# Substitutions in a minibinder for the DNA polymerase V autoproteolytic subunit

An arginine on a target loop stands out at this site, lying between a leucine-bearing helix and a group of nonpolar strand residues. The target is the autoproteolytic subunit of translesion error-prone DNA polymerase V from Pseudomonadota, and the binder is an 86-residue minibinder. All structures and binding outcomes here come from a structure prediction model, and none is measured.

Target sequence: MFPLFYAHATFVGCAAFDAPPQPLPIGAAAVQLGFPSPAEDFEEDRLDLNRLLVRNPLATYIYRASGHSMARAGVLDGDLLVVDRSVTPQNGSLVMAVWEGNQPACKILRICERHIELHSANPEFPPIVIESCTEVEVFVVVSIARQVKRAAVPRAAGA

Starting binder: QREFKLRWFRYQSAFYKAADIEARKLDRGGQRLFRAGLDQYLFLLKNDPEFKEKVKNMSDEELEKFATEKVNEFAEEFKKFLEKNQ

Backbone model:
Amino acid sequence: MFPLFYAHATFVGCAAFDAPPQPLPIGAAAVQLGFPSPAEDFEEDRLDLNRLLVRNPLATYIYRASGHSMARAGVLDGDLLVVDRSVTPQNGSLVMAVWEGNQPACKILRICERHIELHSANPEFPPIVIESCTEVEVFVVVSIARQVKRAAVPRAAGA
Amino acid sequence: QREFKLRWFRYQSAFYKAADIEARKLDRGGQRLFRAGLDQYLFLLKNDPEFKEKVKNMSDEELEKFATEKVNEFAEEFKKFLEKNQ
Repeated sequence: MFPLFYAHATFVGCAAFDAPPQPLPIGAAAVQLGFPSPAEDFEEDRLDLNRLLVRNPLATYIYRASGHSMARAGVLDGDLLVVDRSVTPQNGSLVMAVWEGNQPACKILRICERHIELHSANPEFPPIVIESCTEVEVFVVVSIARQVKRAAVPRAAGA
Repeated sequence: QREFKLRWFRYQSAFYKAADIEARKLDRGGQRLFRAGLDQYLFLLKNDPEFKEKVKNMSDEELEKFATEKVNEFAEEFKKFLEKNQ
């Protein structure tokens, strides 16, 4: 009977096996005050964002974060979480965790002597204590993608 | 014991690293089927007492080699499955 198995979070949003390569030029931005002219200092290096963010497409899933409990860890509502199951979880890893039939949740992993803990980035919530690795699936979040759709309208300068 | 918990995490990551190499040899439909089979295979291994006993004393290098061997075994069986179902 299927309820006797813990399901992987195998609901697909996979990283795109299918996307064609899209190398984009990298600006040679100066670290000095003000930007130098890109035309004068531009390097010809190129970057494919899919290749940067997705190293192992077979093991990589995309989730959308909802809520604000992880904001102090840099995860905002609506962020895309790039989750790579081929990366070994370590103490302090940002993870997607699935346990006891709960919806997948973004947490901070703590590996303790006899158990693991799943922490929110909100200290008002106690960590979830899990005694056995067979009770939980954890997958490392390797990057966060945030699409900026609309910025707040700047106030007029009072100068 | 914490020891198996850490072994499992490392095995799983090594397994998926090796699996990516084999998956790149398949078309997109094959890759989806391959992933599903691997996920089920790992679930069964996670609960296998003989597997648990075998990996307890492996070094990290031995564990990674063992994961690669298991992926290769699965990939060969998967190839046979595809040929049989053409």

The arginine is target R85, and the binder's first two helices both reach it. Each variant is made from the running best, initially the starting binder, and compared with it. Substitutions are always in the binder.

## 1. What does S13E/Y16R do in the first helix?

Predicted binding is reduced. In the starting design, binder S13 lies against target S86, V87 and T88 and hydrogen-bonds to T88. Binder Y16 rests on target A59, R85 and S86, with hydrogen bonds to R85 and, through backbone, N56. The variant cannot be placed reliably. Two new charges may suit this surface poorly, but their effects cannot be separated here.

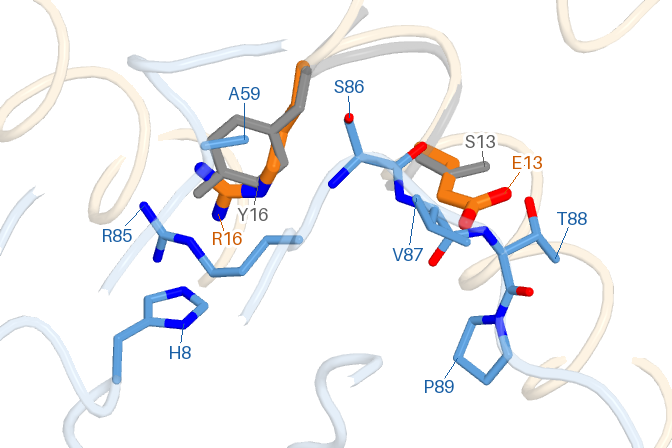
S13E/Y16R laid onto the earlier pose near target A59, R85, S86 and T88, with old side chains gray, new ones orange and target residues blue. Dashes in these pictures mark polar contacts in a single prediction; the discussion ignores those that don't recur across predictions.

## 2. How does the second helix respond to D39E?

The modelled interface improves greatly, and this variant becomes the running best. Binder D39 forms a salt bridge with target R85. Glutamate keeps it, while also packing against target Y61 and hydrogen-bonding to it. The extra methylene probably lets the acid reach both partners. Elsewhere, binder R24 gains packing with target P57, and binder R28 loses its packing with target D18.

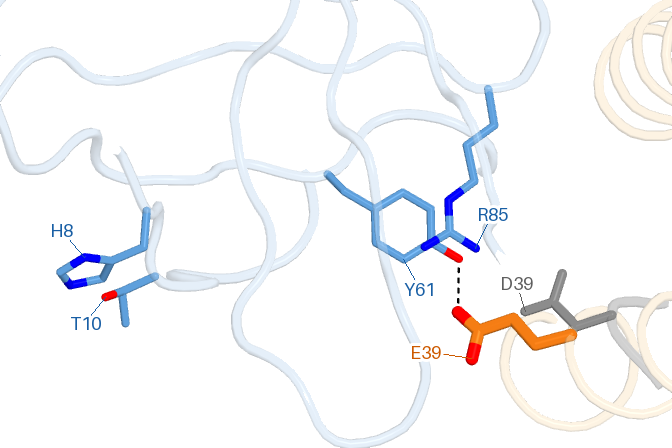
D39E beside target Y61 and R85.

## 3. What follows from K46H, farther along that helix?

This substitution is predicted to weaken binding sharply. Binder K46 makes a salt bridge with target E137 and a hydrogen bond to the backbone of V136. With histidine, no dependable pose emerges. Being shorter and mostly uncharged at neutral pH, histidine is probably a poor partner for this acidic patch.

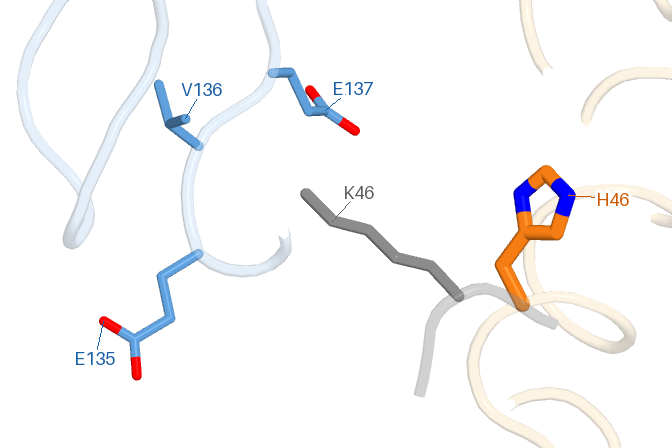
K46H near target E135, V136 and E137.

## 4. What happens with E39V in the second helix?

Predicted binding is greatly reduced. Valine only grazes target Y61 and R85, giving up the glutamate's hydrogen bond, packing and salt bridge. Binder R24 also loses contact with target P57. Taken with the aspartate result, this suggests that position 39 benefits from both negative charge and reach.

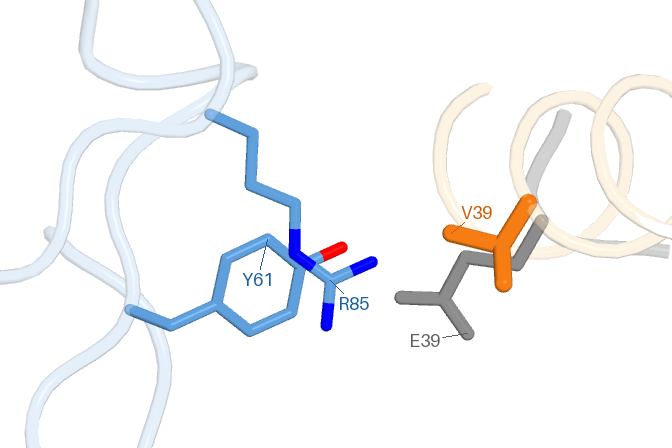
E39V with target Y61 and R85.

## 5. How does the neighboring substitution L38F fare?

The modelled interface deteriorates markedly. Binder L38 only brushes target L58, and phenylalanine makes no lasting target contact. More distant contacts disappear: binder K5 with target I116, binder A23 with target F17, and the backbone hydrogen bond between binder Y16 and target N56. Local contacts do not explain so large a loss, though the bulkier ring may disturb how the helices sit.

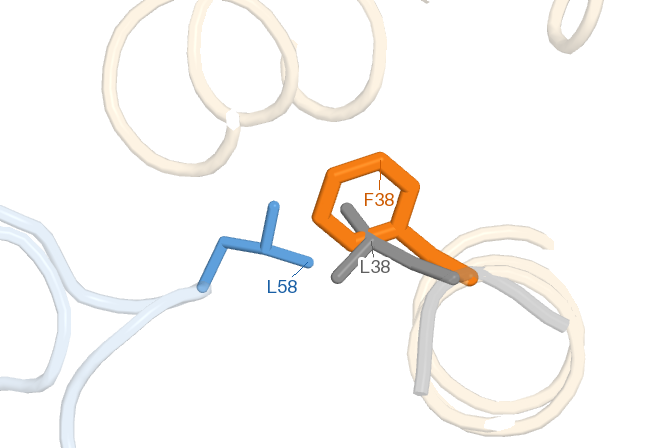
L38F near target L58.

## 6. What is the effect of Y16E in the first helix?

The substitution is expected to reduce affinity substantially. In the running best, binder Y16 packs against target L58, A59, R85 and S86 and hydrogen-bonds to R85 and N56. The glutamate variant has no trustworthy pose. An acid might seem a natural partner for R85, but it probably cannot replace the broad packing surface of a ring.

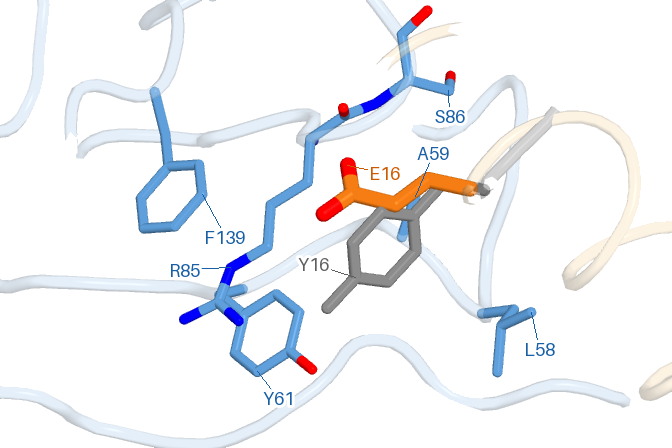
Y16E laid onto the earlier pose among target L58, A59, R85 and S86.

## 7. What about Y16R on its own?

This variant is far inferior by the score. The tyrosine's contacts around target A59, R85 and S86 again give way to an uncertain pose. Arginine could be repelled by R85, but since both charges fare badly, loss of the aromatic ring is the likelier common cause.

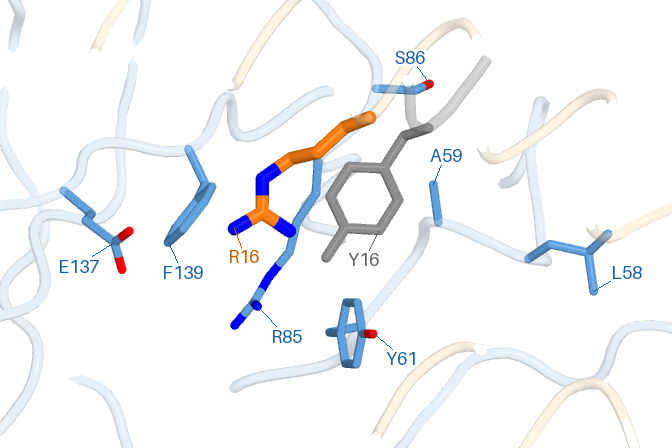
Y16R near target L58, A59, R85 and S86.

## 8. What does F9N change in the first helix?

Predicted binding is essentially unchanged, and the running best stays. Binder F9 packs on target P89 and V138. Asparagine still touches V138 and hydrogen-bonds to the backbone of V136 and V138.

The pose also shifts. Binder F4 gains backbone hydrogen bonds with target C112 and E113 and packs on R114, while binder S13 loses its packing on target V87 and T88, and binder K5 leaves target I116. New polar contacts appear to offset the lost packing.

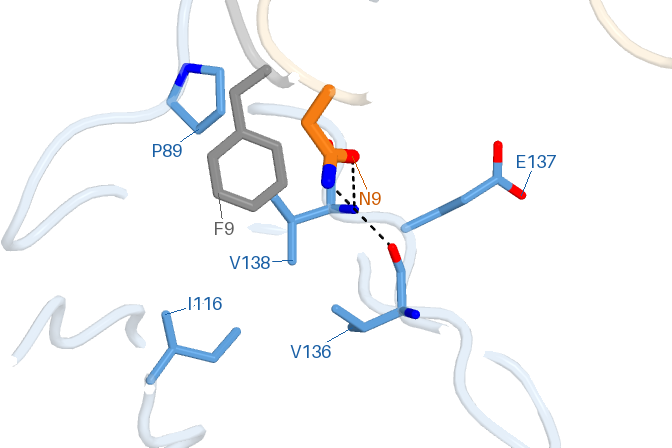
F9N beside target P89, V136 and V138.

## 9. How does R10L/K17Q play out in the first helix?

Predicted binding is improved, making this variant the running best. Binder position 10 only skims target T88, whether arginine or leucine. Binder K17 has glancing contact with target N56 and S86, whereas Q17 packs on S86 and hydrogen-bonds to its backbone.

Binder K5 gains packing with target V136 and a hydrogen bond to the S132 backbone, and binder R35 gains one to the target's A15 backbone. Binder A23 and R24 lose their packing on target F17 and P57, respectively. The glutamine's amide plausibly suits the loop backbone, but neither substitution is tested alone, so the credit belongs to the pair.

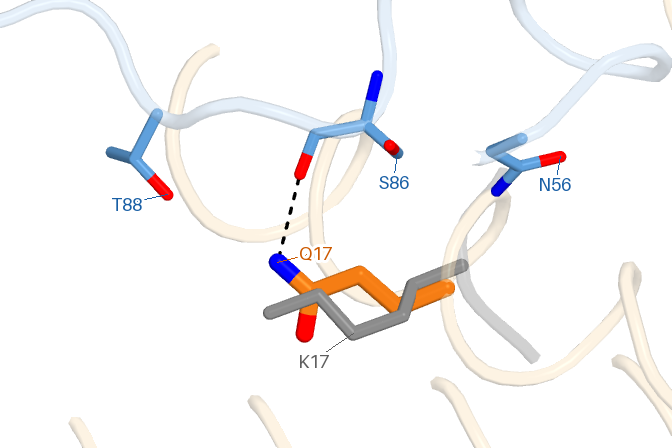
K17Q near target N56, S86 and T88.

## 10. What comes of E3P/Y16W in the first helix?

The modelled interface deteriorates. Binder E3 has no stable target contact, and proline just brushes target E113. W16 keeps the tyrosine's packing and the backbone hydrogen bond with target N56, but loses the hydrogen bond to R85.

Binder W8 and Q12 gain hydrogen bonds to target E137. However, binder R35 loses its bonds to the backbone of target A15 and P57, and binder K5 leaves target I116. This variant alone cannot show which substitution is responsible.

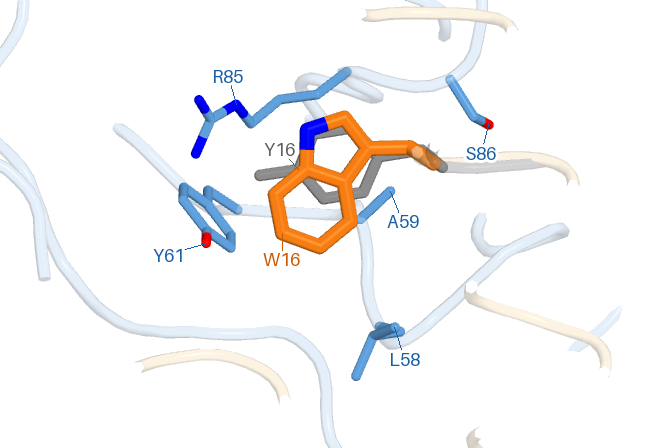
Y16W among target L58, A59, R85 and S86.

## 11. What does Y16W do by itself?

It is predicted to weaken binding, so the proline is not needed for a loss. Tryptophan again preserves the packing without hydrogen-bonding to target R85. Binder W8 and Q12 again bond to target E137, and binder E39 regains a salt bridge with R85 that the running best lacks. Binder R35, though, loses its hydrogen bonds to the backbone of target A15, P57 and L58.

Tryptophan's loss is milder than those seen with glutamate or arginine, which suggests that a ring does much of the work. Tyrosine's hydroxyl and smaller size probably complete the fit.

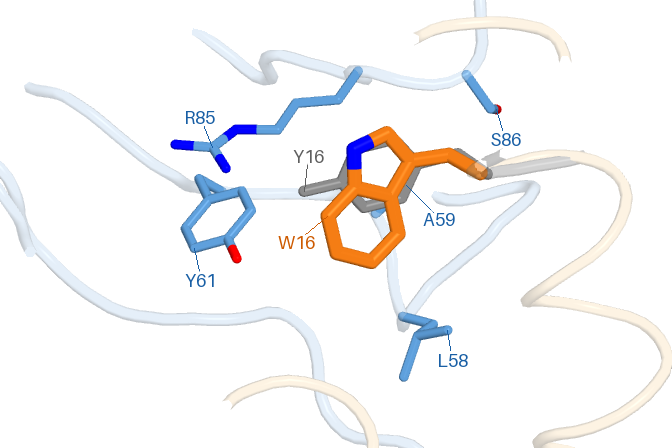
Y16W beside target A59, Y61, R85 and S86.

## 12. How does N47K in the second helix compare?

The variant is about level by the score and is not carried forward. Binder N47 grazes target E135, while lysine grazes T134 and forms no salt bridge. Binder F4 and K5 gain packing on target C133, as does binder A23 on target F17. Meanwhile, K5 loses its contacts with target S132, T134 and V136. Position 47 seems too peripheral for the added charge to matter.

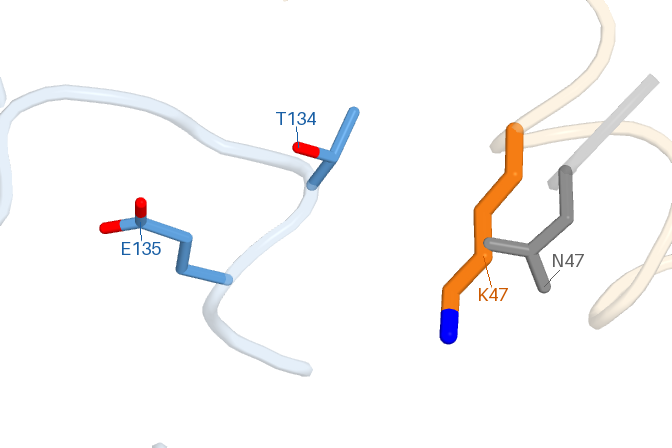
N47K near target T134 and E135.

## 13. What results from R35N in the second helix?

A large reduction in affinity is expected. Binder R35 packs against target C14, F17, L58 and Y61 while hydrogen-bonding to the backbone of A15, P57 and L58. With asparagine, the binder's placement becomes unreliable. Arginine combines a long packing surface with several hydrogen-bond donors, and a short amide probably cannot span the same partners.

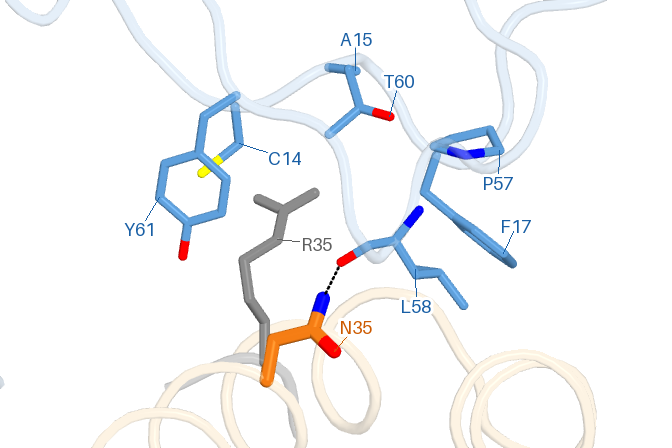
R35N among target C14, A15, F17, P57, L58 and Y61.

## 14. Where does K46R leave the second helix?

Predicted binding holds about steady, and the running best keeps its lysine. Binder K46 now pairs with target E135 and hydrogen-bonds to the V136 backbone. Arginine instead packs against target E137 and forms a salt bridge there. Alongside the histidine result, this suggests that a long, positive side chain matters more than which glutamate it meets.

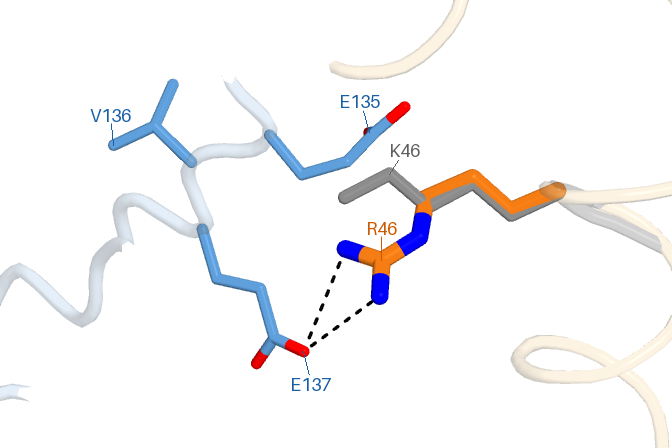
K46R beside target E135, V136 and E137.

## 15. What does E3P do alone, near the binder's N-terminus?

The modelled interface is neither better nor worse overall, so the substitution is not kept. Proline lightly touches target E113, where glutamate has no persistent contact, and binder K5 and F9 lose their packing on target I116. Proline is often tolerated in a helix's first turn, which may apply here. The result also points to Y16W as the source of the loss in variant 10.

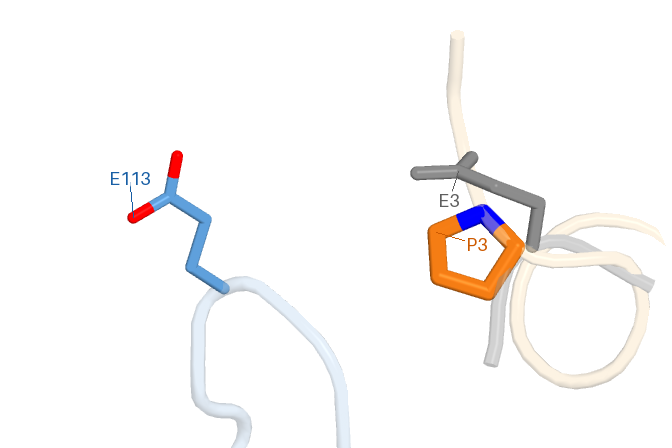
E3P near target E113.

## The best design and what the target wants

The best design is variant 9, which carries R10L/K17Q/D39E. Its predicted binding is greatly improved over the start, and its interface is modelled with confidence.

Final binder: QREFKLRWFLYQSAFYQAADIEARKLDRGGQRLFRAGLEQYLFLLKNDPEFKEKVKNMSDEELEKFATEKVNEFAEEFKKFLEKNQ

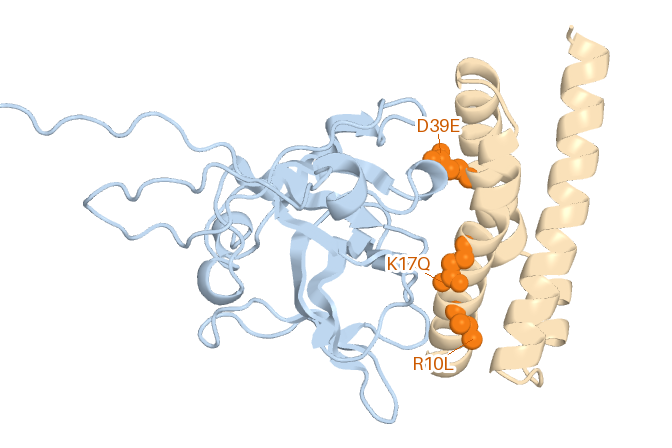
The whole final complex, with the target pale blue, the binder pale orange and side chains that differ from the start as orange spheres.

The predictions favor an interface carried by binder positions 16, 35, 39 and 46. Position 16 prefers tyrosine, packing around target L58, A59 and S86 and hydrogen-bonding to R85. Position 35 calls for arginine, reaching the target backbone at A15, P57 and L58. Position 39 does best with glutamate, which engages target Y61, although its salt bridge to R85 is absent from the final model. Position 46 needs a long positive side chain, lysine or arginine, facing target E135 and E137.

Leucine at 10 and glutamine at 17 are favored as a pair. Binder positions 3, 9 and 47 tolerate the substitutions tried, with a shifted pose in the case of F9N. The predictions argue against charged residues or tryptophan at 16, a short amide at 35, valine at 39, histidine at 46 and phenylalanine at 38, even though the leucine there hardly meets the target.